A tyrosine stands out on one helix of this Eubacterium N-acetyltransferase, between a cluster of other aromatic residues and the strands that make up much of the remaining binding site. Here, variants of a 93-residue minibinder were ranked against that site, each compared with the best design so far, called the template. All structures and binding outcomes were computed, and none was measured.

Target sequence: MASGSASFAQKERSCTEMIRKMTEADLERVMEIWLDACIKGQSFIPEDYWRRHAEVVKKDYIPQSEVYVNEQGNAVNGFIAVVGGRHIGALFVDPDCWHQGIGRGLMEYALDRYKGMITLAAYAENDRAVNFYRRLGFEVKEEEIEAESGCREYIMQGESK

Starting binder: SENENDLSLFISFRVNGKRRKQVLLAYNKKTGELKIFRISPNFAIILEVVKISEKKAEKILEVIAEVFEKVDDLEGVSDDYDDIVKFLLSKGN

Computed backbone of the complex, before any changes:
Amino acid sequence: MASGSASFAQKERSCTEMIRKMTEADLERVMEIWLDACIKGQSFIPEDYWRRHAEVVKKDYIPQSEVYVNEQGNAVNGFIAVVGGRHIGALFVDPDCWHQGIGRGLMEYALDRYKGMITLAAYAENDRAVNFYRRLGFEVKEEEIEAESGCREYIMQGESK
Amino acid sequence: SENENDLSLFISFRVNGKRRKQVLLAYNKKTGELKIFRISPNFAIILEVVKISEKKAEKILEVIAEVFEKVDDLEGVSDDYDDIVKFLLSKGN
Repeated sequence: MASGSASFAQKERSCTEMIRKMTEADLERVMEIWLDACIKGQSFIPEDYWRRHAEVVKKDYIPQSEVYVNEQGNAVNGFIAVVGGRHIGALFVDPDCWHQGIGRGLMEYALDRYKGMITLAAYAENDRAVNFYRRLGFEVKEEEIEAESGCREYIMQGESK
Repeated sequence: SENENDLSLFISFRVNGKRRKQVLLAYNKKTGELKIFRISPNFAIILEVVKISEKKAEKILEVIAEVFEKVDDLEGVSDDYDDIVKFLLSKGN
């Protein structure tokens, strides 16, 4: 989903940035990021699709995941959700903060904490996300049509460190 | 200090020649829960949670892994997720 200049992002992280576990207080902000990033970053799917799914994501899927947030100052601007210690269920960065290395930092955090083969699913039409995952060592292993959206999806796999 | 030892298995397969399904099975040793997820690009969708012993979870995952090393297409099994879950859980018997 998101990527940015590593050198500039590293300077910002060393000053005030941290990745930490999500708390209940973060939930509304995480949902704002999720919705905004989906609408802006996956525009090949209509906005109504994301709005229709928002309730289930907030009430069911986020609470069942291990979620970490990127906090810069007192502001959460990205998150990663890991399911079952093996599957990246979501990785999103506030669109206003794209291209600052936040997405790479979140993924690297997860790959350091969860051991073994890590999987994720991505829409094939989201070329930026697919290329982002490839640069992080993920490979496309399978392709199929997702029934709900009708869009092509990739299943990608990578190894933890 | 977040890294707990979990047992997990990701499988991808067809049922009766139809489009592929992706399922994640994940066992949490602290809670004794085996969770079964349907995987999609939007998020993982929980299909079932059962409380079982670690030994039974290991058996289920080992047998399922052996099945899906050899079989890409389950024939003669309903493609309803409830029936798929029953099939997967039966591998601990």

## Candidate 1: Ala26Phe

The binder was changed by Ala26Phe, at a second-strand alanine that rested on target Gly84. What followed for predicted binding was no net effect. The ring reached target Gln64 instead, apparently an even trade, and the template stayed.

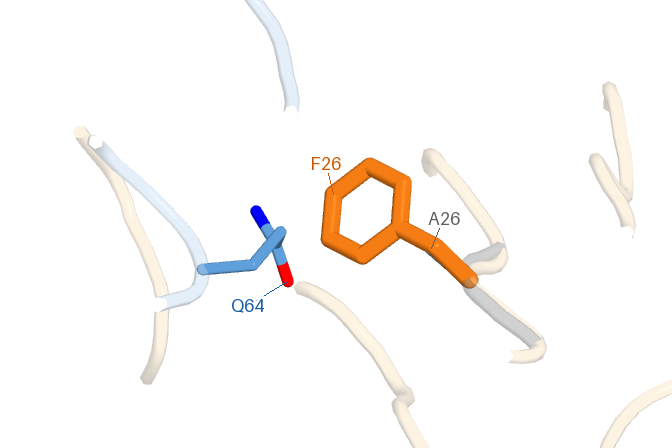
Ala26Phe near target Gln64, with the old binder overlaid on the new pose, the old side chain gray, the new one orange and the target blue. Throughout, dashed lines are the polar contacts of just the one model drawn; a bond that most other predictions lack is treated as absent in the text.

## Candidate 2: Asn42Gly

Binder Asn42, in the loop between the third and fourth strands, leaned on target Trp50. Given Asn42Gly, the binder was predicted to bind far better, and this became the template. The glycine's backbone hydrogen-bonded to target Trp34. Being small and flexible, glycine probably let the turn settle closer to the target.

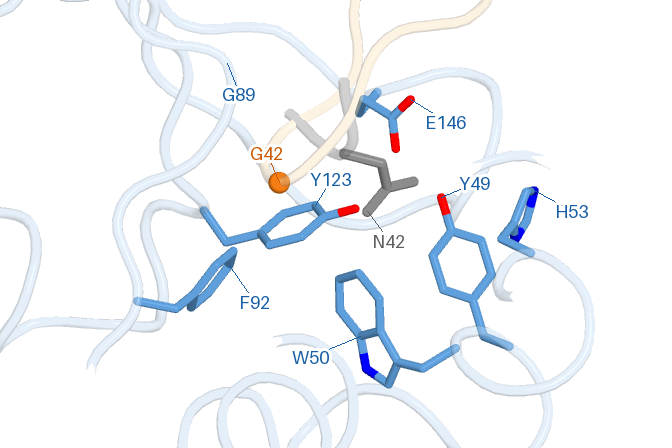
Asn42Gly among target residues including Tyr49, Trp50, His53 and Gly89.

## Candidate 3: Glu2Thr/Ile45Trp

Binder Glu2 lay against target Arg113 and Tyr114, sharing a backbone hydrogen bond with the former, near the like-charged Glu66. Binder Ile45 touched target Val56. With Glu2Thr/Ile45Trp, predicted binding went down sharply. Thr2 made no lasting contact, its neighbors lost contacts too, and Trp45 shifted to target His53. Either mutation could have been responsible.

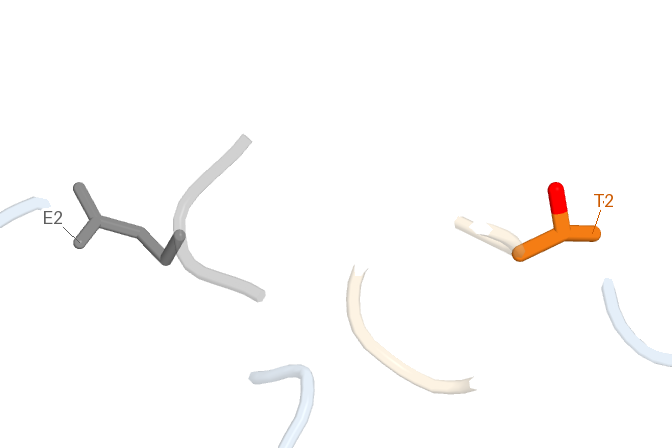
Glu2Thr, with the old binder overlaid on the new pose and no target residue near enough to draw.

## Candidate 4: Ile45Tyr

Ile45Tyr alone replaced the fourth-strand isoleucine beside target Val56. Judged against the template, this variant's modelled hold was much looser. The tyrosine hydrogen-bonded to target His53 and touched Glu148, while the binder's N-terminus lost contacts. Both aromatic replacements had left target Val56, suggesting that a large ring fitted poorly here.

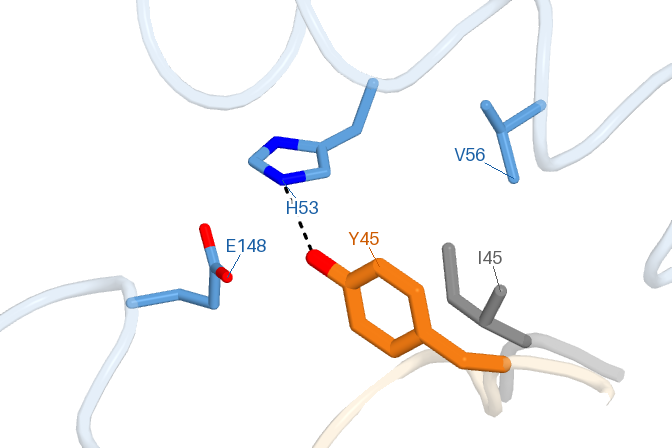
Ile45Tyr with target His53, Val56 and Glu148.

## Candidate 5: Asn3Ile

Binder Asn3 hydrogen-bonded to the backbone of target Gly85 and Lys115 and sat against Tyr114. Asn3Ile rendered the binder less potent in the prediction. Isoleucine kept only the Tyr114 contact. Its hydrocarbon side chain could not replace the amide's hydrogen bonds, which likely helped anchor the N-terminus.

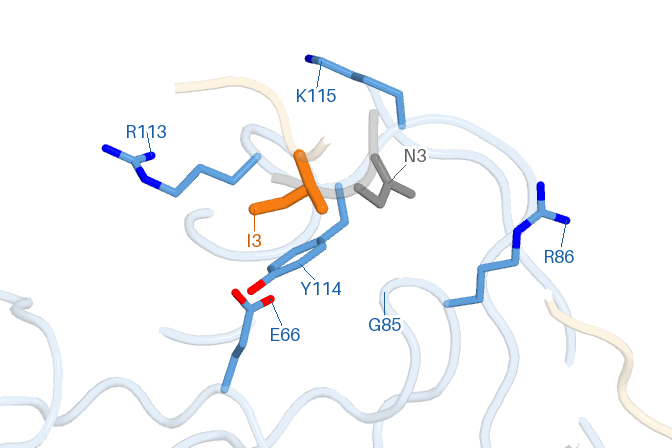
Asn3Ile near target Gly85, Arg113, Tyr114 and Lys115.

## Candidate 6: Asp6Ile

Asp6, on the binder's first strand, only grazed target Gly84 and Gly85. Asp6Ile yielded a tighter predicted binder and was carried forward. Isoleucine settled onto Gly84, and binder Ser8 and Leu24 gained contact with target Arg86. The exposed glycine backbone probably suited a nonpolar cover better than a charge that was costly to bury.

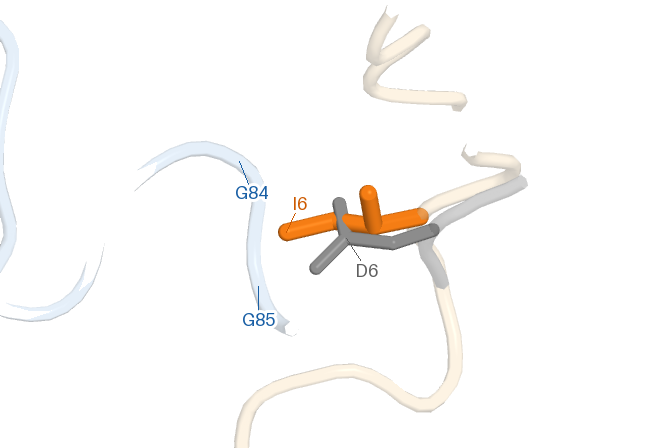
Asp6Ile beside target Gly84 and Gly85.

## Candidate 7: Ile39Val/Ala44Tyr

Ile39Val/Ala44Tyr changed two binder residues that touched target His87 and Tyr61, respectively. What followed was impaired binding in the model. Val39 still met His87, and Tyr44 hydrogen-bonded to target Ser65 and the Tyr61 backbone. However, binder Phe43 lost its backbone hydrogen bond to target Gly89. The tyrosine may have displaced the strand, though neither mutation was tested alone.

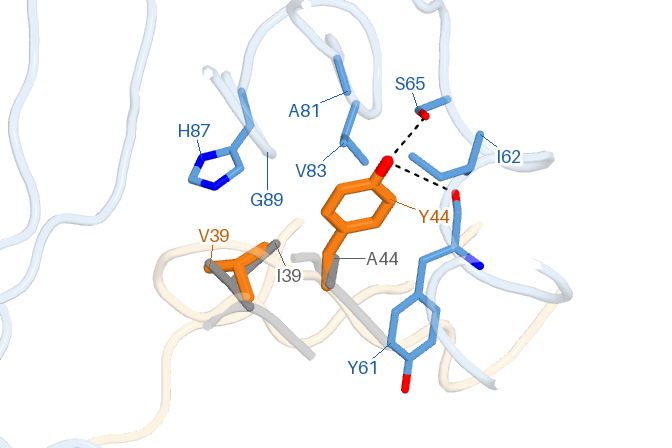
Ile39Val/Ala44Tyr with target Tyr61, Ser65, Val83, His87 and Gly89.

## Candidate 8: Val67Phe

Val67, in the binder's first helix, had no stable contact with the target. Given Val67Phe, the binder was expected to bind about as well as before. Phenylalanine also stayed clear of the interface, the likely explanation, and was not kept.

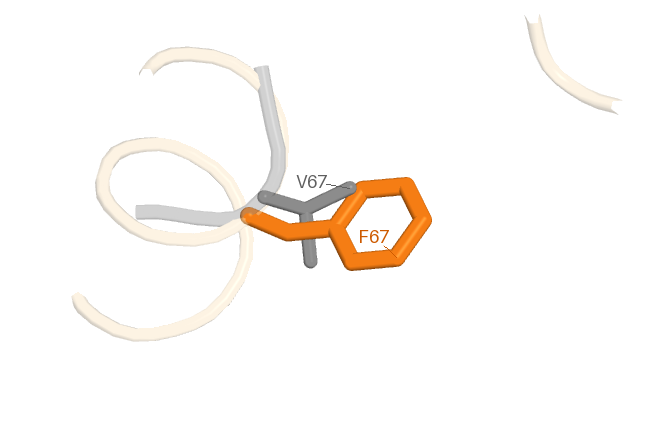
Val67Phe, with no target residue close enough to show.

## Candidate 9: Leu24Glu

Leu24, on the binder's second strand, nestled against target Val83 and Arg86. With Leu24Glu, computed binding fell steeply. Glutamate formed a salt bridge with Arg86 but abandoned Val83, and binder Glu2 lost its grip on target Arg113 and Tyr114. The charge pair apparently could not repay the lost hydrophobic packing.

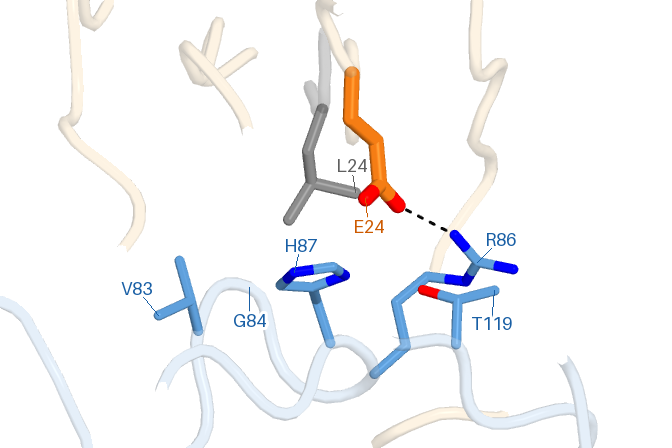
Leu24Glu near target Val83, Arg86 and His87.

## Candidate 10: Phe10Trp/Arg38Val

Binder Phe10 touched target Ile155, while binder Arg38 formed a salt bridge with target Glu148. Judged against the template, the Phe10Trp/Arg38Val variant's predicted hold was firmer, and both mutations were kept. Trp10 spanned target His87 and Ile155. Val38 had no persistent target contact, but binder Ile45 now met Glu148, and binder Arg19 and Gln22 gained hydrogen bonds. The broader ring may have helped, but the credit could not be divided.

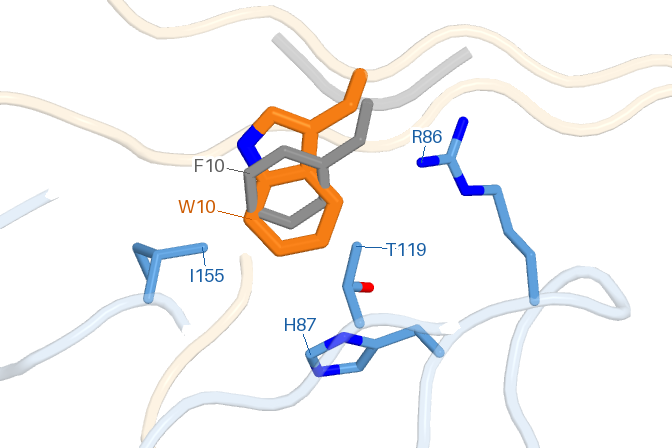
Phe10Trp with target Arg86, His87, Thr119 and Ile155.

## Candidate 11: Phe43Arg

Binder Phe43 sat among target Trp34, Tyr49, Trp50, His53, Val57 and Tyr61, its backbone bonded to Gly89. Phe43Arg left the binder far less potent in the model. Arginine hydrogen-bonded to target Tyr49 and His53 and paired with Glu148, but lost both tryptophans and Val57. This largely aromatic pocket seemed to prefer a nonpolar ring to a charge.

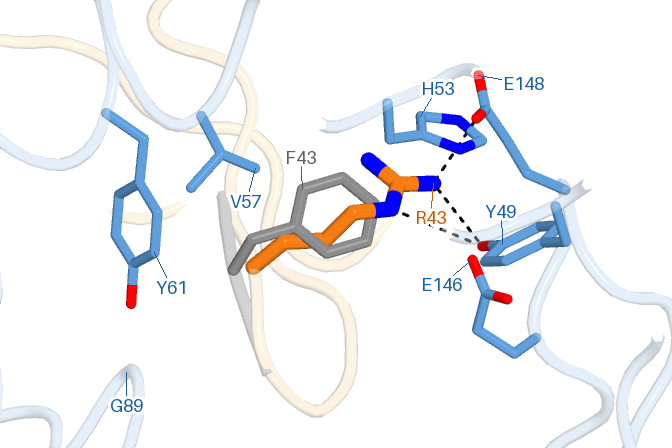
Phe43Arg among target Tyr49, His53, Val57, Tyr61 and Glu148.

## Candidate 12: Trp10Leu/Ala44Val

Binder Trp10 covered target His87 and Ile155, and binder Ala44 met target Tyr61. Trp10Leu/Ala44Val yielded a binder predicted to be roughly equivalent, so the template stood. Leu10 moved to target Thr119, while Val44 added target Val83. A gain at one position may have offset a loss at the other, or both may have been neutral.

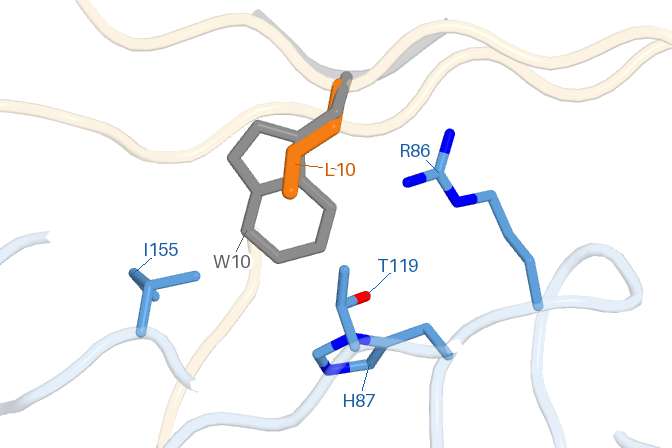
Trp10Leu with target Arg86, His87, Thr119 and Ile155.

## Candidate 13: Phe37Val/Pro41Tyr

The binder was changed by Phe37Val/Pro41Tyr. Its Phe37 had rested on target Val83, and its Pro41 on target Ala121, Ala122, Tyr123 and Glu146. Severe impairment of predicted binding followed. Val37 kept Val83, whereas Tyr41 retained only Tyr123 and added target Glu153. Losing the compact, rigid proline may have distorted the turn, although the smaller residue at 37 could also have contributed.

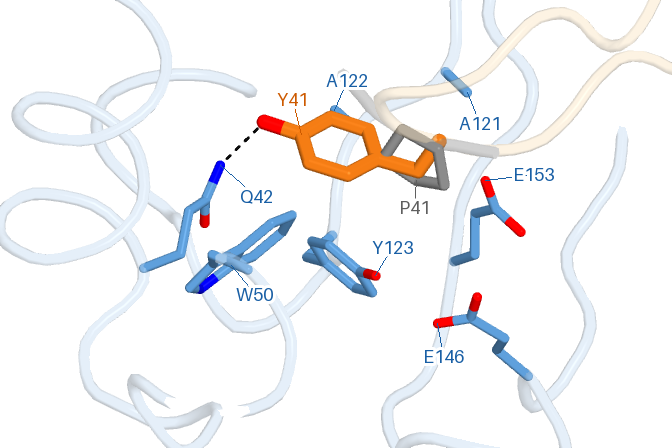
Pro41Tyr near target Ala121, Ala122, Tyr123, Glu146 and Glu153.

## Candidate 14: Ile46Leu

Ile46, on the binder's fourth strand, contacted target Asp60, Tyr61 and Gln64. Given Ile46Leu, the binder was expected to bind worse. Leucine reached only Gln64. Since the two residues are isomers, shape probably mattered: isoleucine branches nearer the backbone, which also suits strands.

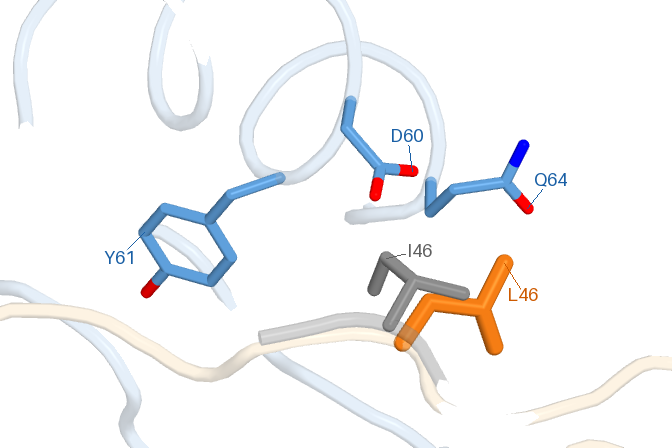
Ile46Leu against target Asp60, Tyr61 and Gln64.

## Candidate 15: Tyr81Glu

Tyr81, in the binder's second helix, hydrogen-bonded to target Glu148. With Tyr81Glu, modelled binding went down. The glutamate found no steady partner on the target. Removing a hydrogen bond donor and bringing negative charge toward an acidic loop plausibly explained the drop.

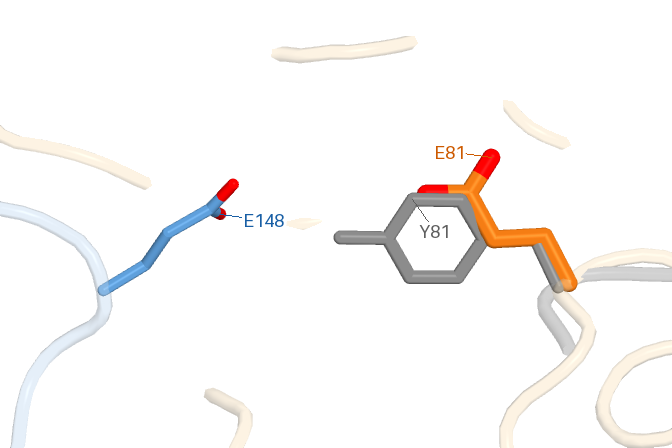
Tyr81Glu with target Glu148.

## What this target wants

The best design was candidate 10, carrying Asp6Ile/Phe10Trp/Arg38Val/Asn42Gly. It was predicted to bind far better than the start, with a confidently modelled interface.

Final binder: SENENILSLWISFRVNGKRRKQVLLAYNKKTGELKIFVISPGFAIILEVVKISEKKAEKILEVIAEVFEKVDDLEGVSDDYDDIVKFLLSKGN

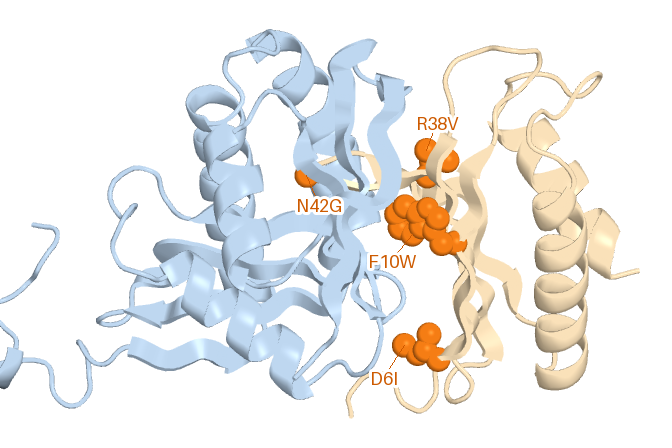
The final complex, with the target pale blue, the binder pale orange and side chains that differ from the start as orange spheres.

The predictions favored a closely fitted turn and strand at binder positions 41 to 46. Glycine at 42 allowed backbone hydrogen bonds, phenylalanine at 43 filled the target's aromatic pocket, and isoleucine at 46 lay against the helix bearing target Tyr61. The best design also kept proline at 41, though it was never tested alone.

Elsewhere, they favored hydrophobic side chains at binder positions 6 and 24, over the target stretch from Val83 to Arg86, and tryptophan at 10 paired with valine at 38. Hydrogen bonding side chains were preferred at binder Asn3, facing the target backbone, and Tyr81, facing target Glu148.

The models argued against charges in place of binder Leu24 or Phe43, an acid at 81, and large rings at 45, and possibly at 41 and 44. New hydrogen bonds and salt bridges repeatedly failed to make up for a lost fit.